# Side-chain replacements in a minibinder against an XRE family regulator

The starting design is a 75-residue, three-helix minibinder. Its target comes from a Pseudomonadota transcriptional regulator of the XRE family with a cupin sensor.

Target sequence: MNERITPPDDGRASDPHVGSNLRNLRKAKGLSLQRLAEASGVSVGMISQVERGLANPSMRLLTSLRRALNISMQELFGDVATAAPSNADPHFVRRRENRPVIDLGTLHKELLTPTDRHHLQIMILRLEPGGESGGKALSYPAEKGGLVLAGKVMLSVDGEVAEMTEGDSFVFDSVRPHFLRNSSDAPAEVLWIIGAVQFDRHL

Starting design: SDEGLSPEERARRARIRPELDHLAALIAFLRASGQVDPEIVDSLEDLLRFTRRTMSSRVLGWLTLFVEDALDGYY

Predicted starting complex, target first:
Amino acid sequence: MNERITPPDDGRASDPHVGSNLRNLRKAKGLSLQRLAEASGVSVGMISQVERGLANPSMRLLTSLRRALNISMQELFGDVATAAPSNADPHFVRRRENRPVIDLGTLHKELLTPTDRHHLQIMILRLEPGGESGGKALSYPAEKGGLVLAGKVMLSVDGEVAEMTEGDSFVFDSVRPHFLRNSSDAPAEVLWIIGAVQFDRHL
Amino acid sequence: SDEGLSPEERARRARIRPELDHLAALIAFLRASGQVDPEIVDSLEDLLRFTRRTMSSRVLGWLTLFVEDALDGYY
Repeated sequence: MNERITPPDDGRASDPHVGSNLRNLRKAKGLSLQRLAEASGVSVGMISQVERGLANPSMRLLTSLRRALNISMQELFGDVATAAPSNADPHFVRRRENRPVIDLGTLHKELLTPTDRHHLQIMILRLEPGGESGGKALSYPAEKGGLVLAGKVMLSVDGEVAEMTEGDSFVFDSVRPHFLRNSSDAPAEVLWIIGAVQFDRHL
Repeated sequence: SDEGLSPEERARRARIRPELDHLAALIAFLRASGQVDPEIVDSLEDLLRFTRRTMSSRVLGWLTLFVEDALDGYY
């Protein structure tokens, strides 16, 4: 129900580097939002929201904009000269109101861990009816697990299927083919955790 | 190189290098798979090169998330 609350910056998701770099690069190329939208296939509204730091872009969106502007990822992700960080919280904390959301259509990823933590990622997957995650997933060595926060989802791991509802938890090795799907008529939310697997790991 | 860096910065870079190597291997795997748009892989490689040059923890975090999304069939 709640639209994403846009409070003061978190130090990573609200860092304006990508958005302000995009705006500066677009203006340097002499393009209006409308012209860039036409050249990239990305809507005016989405470009505007990304430029203002109100939406976090996907790699496909950034690739489309990069192609249309003929720029590099360095130009998009490079540091803007700044005097101080915009976030006073310790780097290991992310406040609920500062969680970035990546919109992938019928799947949304709400990022709970700061992105400078690359060995453990914690997120909430929000799946609209018919939404799925991992339907085209590649096998790679990591552990995935979590629990259903709301609604109903189906998890398939190596062809074995489990329907899960609120409170049910899971863990599996992501080298096995897998996908998560919401086949119900209501939204579902899943706490989703990805951890890098170390070889010879045991208790 | 690490010459002239504080001990804290050297330690930070030592923690990041193995992860960049791992991400590089994953990006190579994405390319070899043939299942990801080559232009997306090009963008990931560009971002990897930038991250290697700067050793930026912020950009490493974005790169990690983008690589994970691509591995999961989303980008």

All structures and binding effects here are a model's predictions, presumably reasonable but never measured.

Binder helices 2 and 3 set I40, L44, L47, F50 and F66 against a hydrophobic patch formed by target M59, L62, M73 and F77. Nearby, binder D37, E39 and D46 pair with target R60, R67 and R66, respectively. Binder helix 1 reaches target loop residues H118 and L138. Each round modifies the working design, meaning the best so far.

1. F66L shrinks a binder side chain resting against target S58, M59, L62 and F77. The replacement leaves a weaker predicted binder and is dropped. The model cannot place this variant reliably, but leucine may underfill the space the ring occupies.

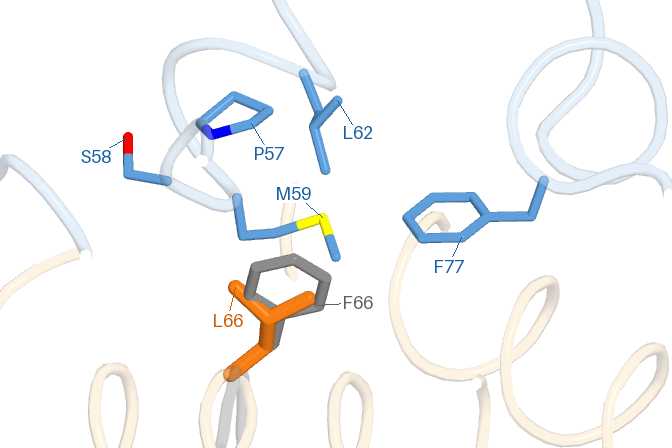
F66L beside target M59, L62 and F77, with the old side chain gray, the new one orange and target residues blue. Only one of the repeated predictions is pictured each time, with dashes for its possible hydrogen bonds; the discussion ignores those that don't recur across predictions.

2. D46W and L71M alter an aspartate engaging target R66 and M73 and a leucine touching target L138 and Y140. Relative to the working design, the pair lowers predicted affinity and is discarded. No dependable docking emerges. Losing the acid for a bulky ring could hurt, though either replacement may be responsible.

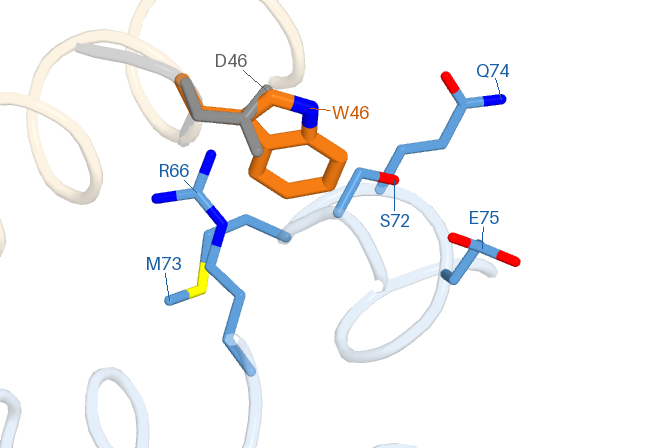
D46W, overlaid on the earlier pose, near target R66, M73 and Q74.

3. L47Y changes a leucine lying against target M73 and F77, while L60H changes one without a consistent partner. Per the model, they probably impair recognition, so neither is kept. The binding geometry is uncertain; burying tyrosine's hydroxyl in a greasy patch is one possible cost.

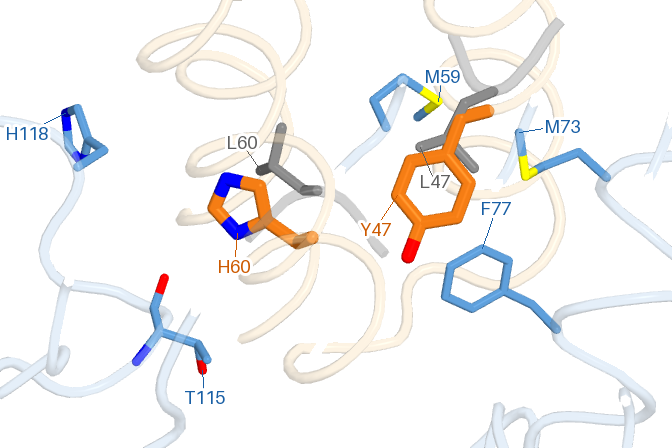
L47Y and L60H with target M73, F77, T115 and H118.

4. D69P removes a salt bridge to target K109. It likely leaves modelled complex formation unaffected, and the working design stands. The proline meets target I102, perhaps offsetting the lost charge pair.

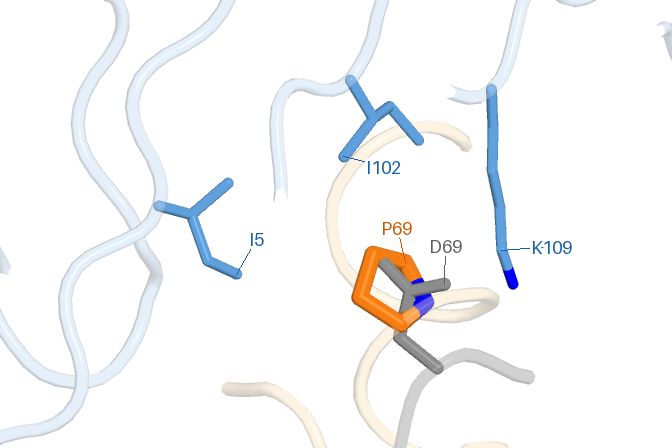
D69P near target I102 and K109.

5. S43D replaces a serine hydrogen-bonded to target T63 and R66, and L71K replaces the leucine beside target L138 and Y140. Predicted affinity goes up sharply, and both enter the working design. Binder D43 keeps the bond to target T63 and takes over the salt bridge to target R66 from binder D46. Binder K71 adds a hydrogen bond to target Y140, and binder R15 engages target H91 and D116. Better charge pairing is plausible, but this round cannot apportion credit.

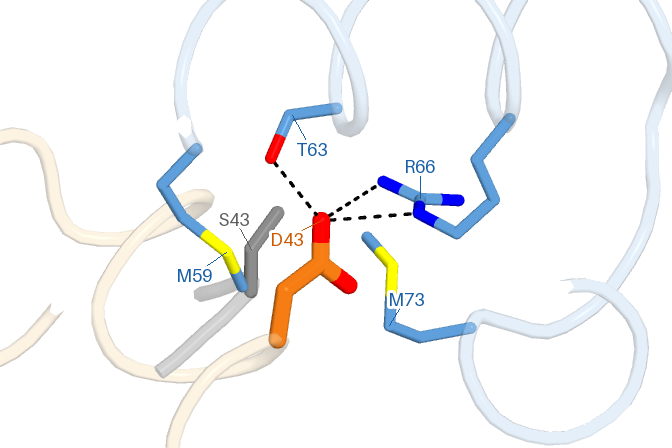
S43D among target M59, T63, R66 and M73.

6. D43T removes the acid paired with target R66. There is reason to expect much weaker binding, so the aspartate stays. Threonine still hydrogen-bonds to target T63, and binder D46 regains its bridge to target R66. Apparently that bridge cannot substitute for one from binder position 43.

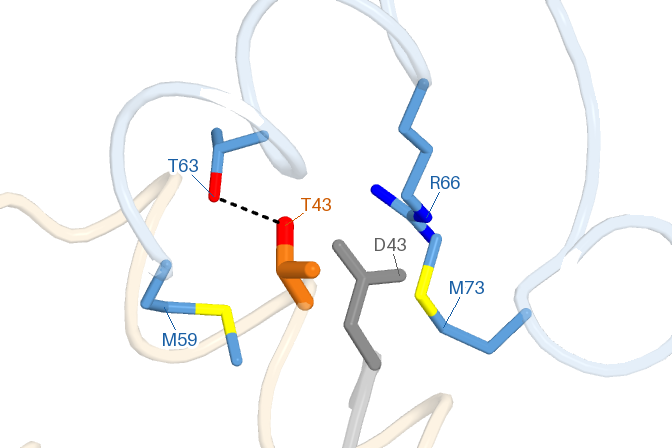
D43T beside target T63 and R66.

7. D43L replaces the same acid, and K71S shortens the lysine bonded to target Y140. Together they leave a far weaker predicted binder and are set aside. The variant's placement is unreliable, though leucine could supply neither the aspartate's charge nor its hydrogen bond.

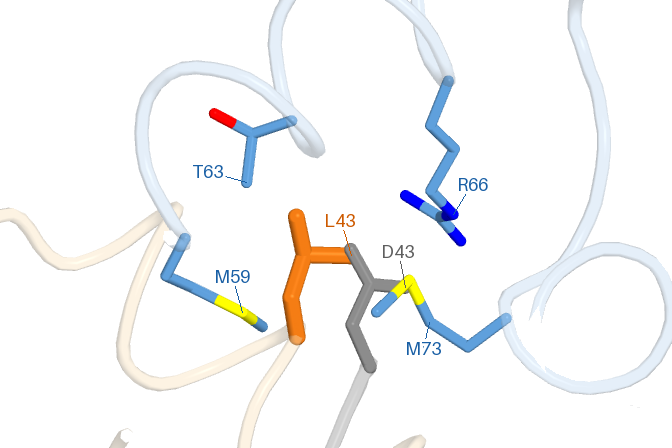
D43L with target M59, T63, R66 and M73.

8. R15E reverses a binder charge contacting target H91 and D116. It keeps computed affinity near the working design's level and is not adopted. The glutamate finds no lasting partner, suggesting that the arginine's contacts contribute little.

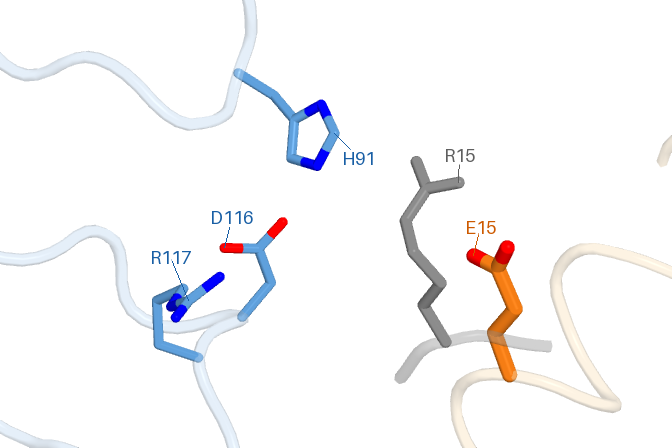
R15E near target H91, D116 and R117.

9. D43Q puts a longer, neutral amide in place of the acid facing target T63 and R66. Per the model, it probably impairs recognition severely, and it is rejected. Glutamine hydrogen-bonds to target R66 without a salt bridge, and binder D46 loses target M73. Hydrogen bonding alone seems insufficient here.

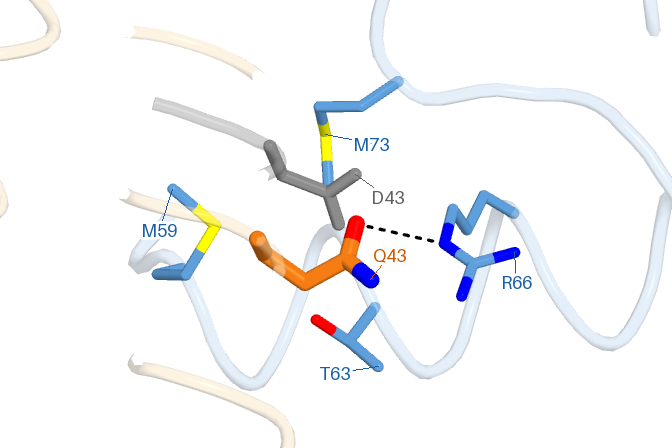
D43Q beside target R66 and M73.

10. R15T removes the arginine at target H91 and D116, while F29V trims a ring lying on target L138 and Y140. The pair likely makes little difference to modelled complex formation and is not retained. Threonine only grazes target H119, but valine still meets target L138. Binder H22 now contacts target Y140, possibly compensating.

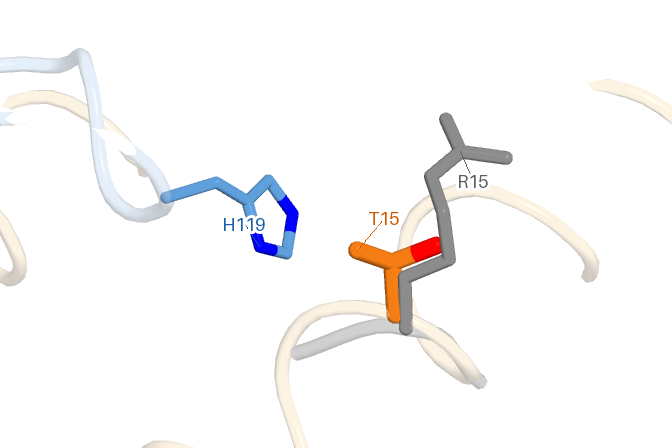
R15T near target H119, with the old binder overlaid on the new pose.

11. P18D changes a binder helix 1 residue with no regular target contact. Predicted affinity stays about the same, and proline remains. The aspartate also lacks a partner, which probably explains the tolerance.

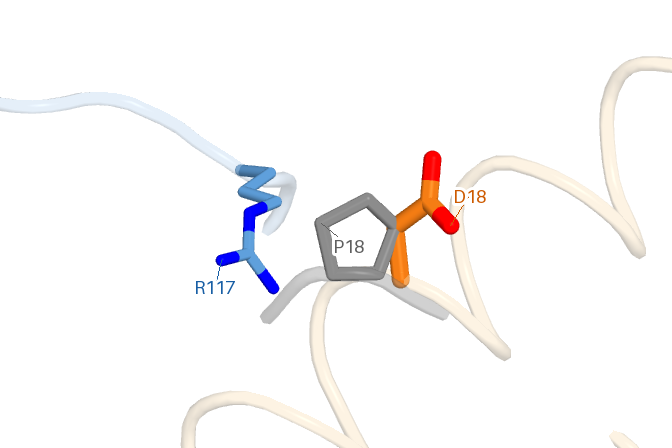
P18D with target R117.

12. L60T alters a leucine now touching target T115, and F66I replaces the ring nestled among target S58, M59, L62, F77 and I102. Binding can be expected to become much weaker, so both are dropped. The binder shifts, with threonine meeting target H118 and isoleucine retaining only target M59. Alongside round 1, this suggests that the site prefers the larger aromatic ring, although L60T may contribute.

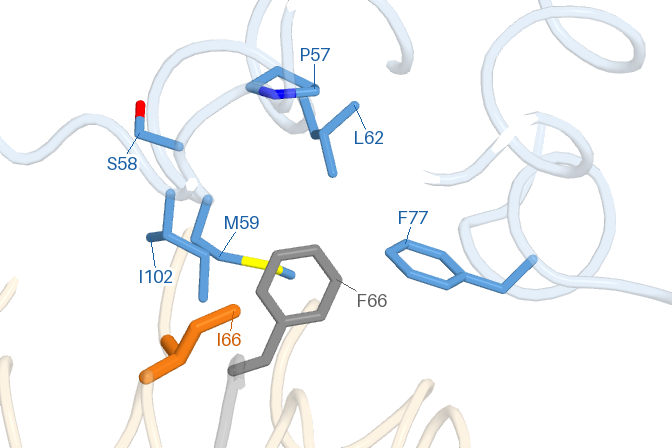
F66I among target M59, L62, F77 and I102.

13. R49K changes an arginine that brushes target Q74, and F50M replaces a ring covering target Q74, F77, G78 and V80. They leave a roughly equivalent predicted binder, and the working design is unchanged. Lysine stays peripheral, while methionine holds target Q74 and F77, perhaps preserving enough nonpolar contact.

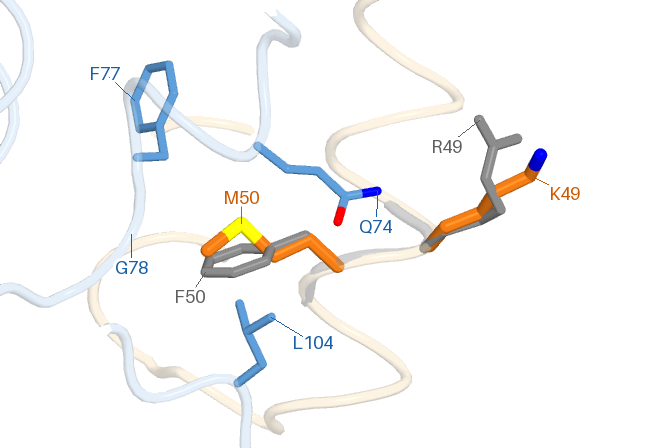
F50M and R49K near target Q74 and F77, with the old binder overlaid on the new pose.

14. F50N replaces that same ring, and T54A trims a threonine skimming target V80. Against the working design, they lower predicted affinity and are discarded. Alanine scarcely reaches target D79, and asparagine retains only target Q74. Unlike methionine, it loses target F77, a plausible but unisolated cause.

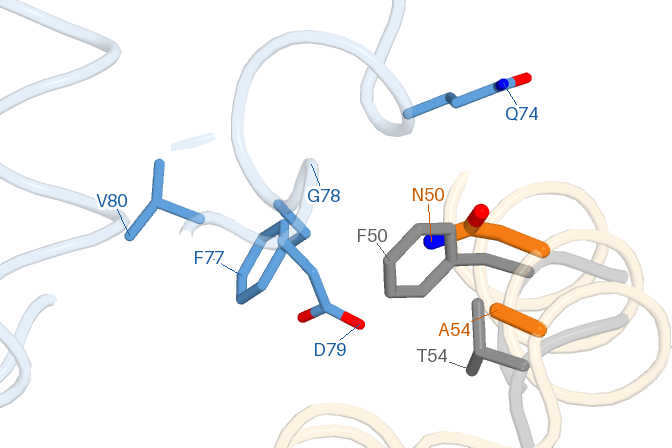
F50N and T54A with target Q74, F77, D79 and V80.

15. R58A removes an arginine salt-bridged to target D15 and D79, and D69S removes the acid paired with target K109. Per the model, they probably enhance recognition, and both are carried forward. Neither small side chain makes much contact, but binder F50, S56 and V59 now settle against target A81. Closer seating may outweigh the lost salt bridges, though each replacement's share is unknown.

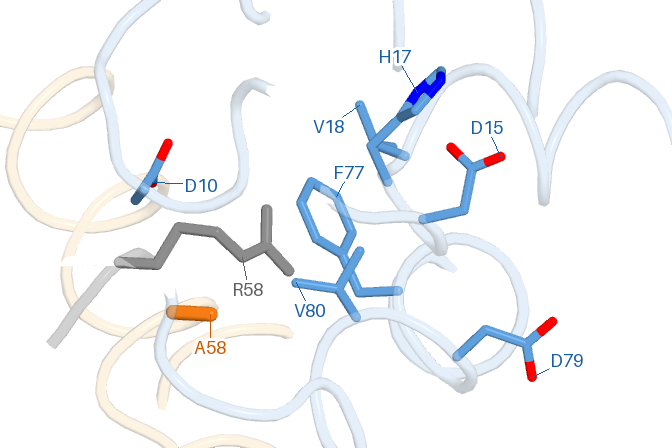
R58A with target D10, D15, D79 and V80.

16. P18R changes a proline at the fringe of target H118, and E68F replaces a glutamate hydrogen-bonded to target Q121. They likely leave modelled complex formation unaffected and are not kept. Arginine finds no stable partner, while phenylalanine lies against target Q121 and M123. Binder E19 loses contacts with target D116, R117 and H118, so gains and losses may cancel.

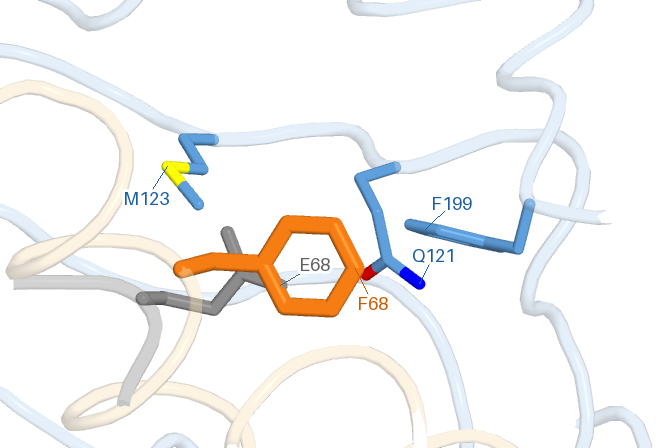
E68F beside target Q121 and M123.

17. K71L restores the starting leucine where lysine rests on target Y140 and shares a backbone hydrogen bond with target L138. Predicted affinity goes up, and the replacement is kept. Leucine preserves both contacts, so they do not explain the gain. Elsewhere, binder W62 reaches target V101 and binder E68 pairs with target K109, which may help. The result also points to S43D as the likely source of round 5's improvement.

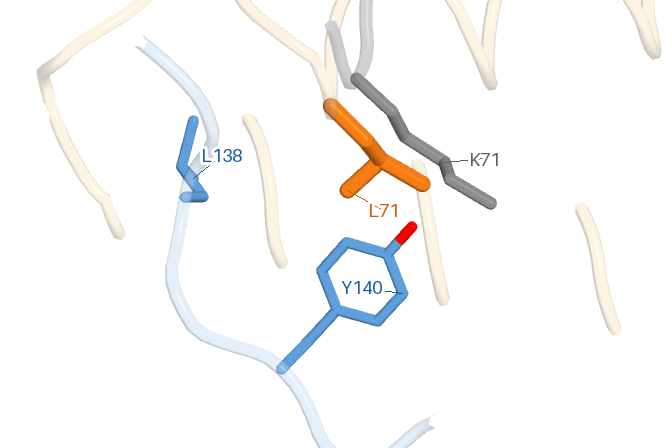
K71L beside target L138 and Y140.

The best design overall is that of round 17. It differs from the start by S43D, R58A and D69S, and is predicted to bind far better, with a confidently modelled interface.

Final design: SDEGLSPEERARRARIRPELDHLAALIAFLRASGQVDPEIVDDLEDLLRFTRRTMSSAVLGWLTLFVESALDGYY

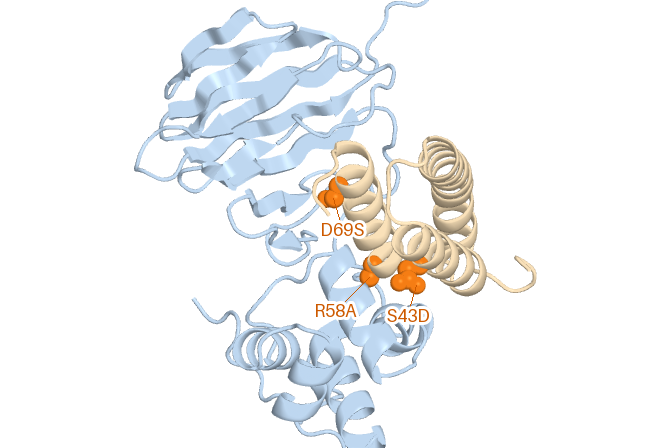
The final complex, with the target pale blue, the binder pale orange and side chains differing from the start as orange spheres.

The predictions favor a binder that covers target M59, L62, M73 and F77 with hydrophobic side chains. At binder position 66, phenylalanine is preferred to smaller aliphatic residues. Paired replacements suggest keeping leucine at 47 and a sizeable nonpolar residue, phenylalanine or methionine, at 50, while avoiding tyrosine and asparagine at those respective sites.

Beside that patch, the clearest predicted preference is for aspartate at binder position 43, facing target T63 and R66; neutral threonine and glutamine fare far worse. Binder D46, bonded to the backbone of target M73 and Q74, also seems worth preserving. In the final setting, leucine suits binder position 71, against target Y140, better than lysine, and small residues at binder positions 58 and 69 are favored as a pair. Binder positions 15 and 18 appear tolerant. The predictions thus reward hydrophobic coverage and a well-placed acid, without requiring every peripheral salt bridge to be kept.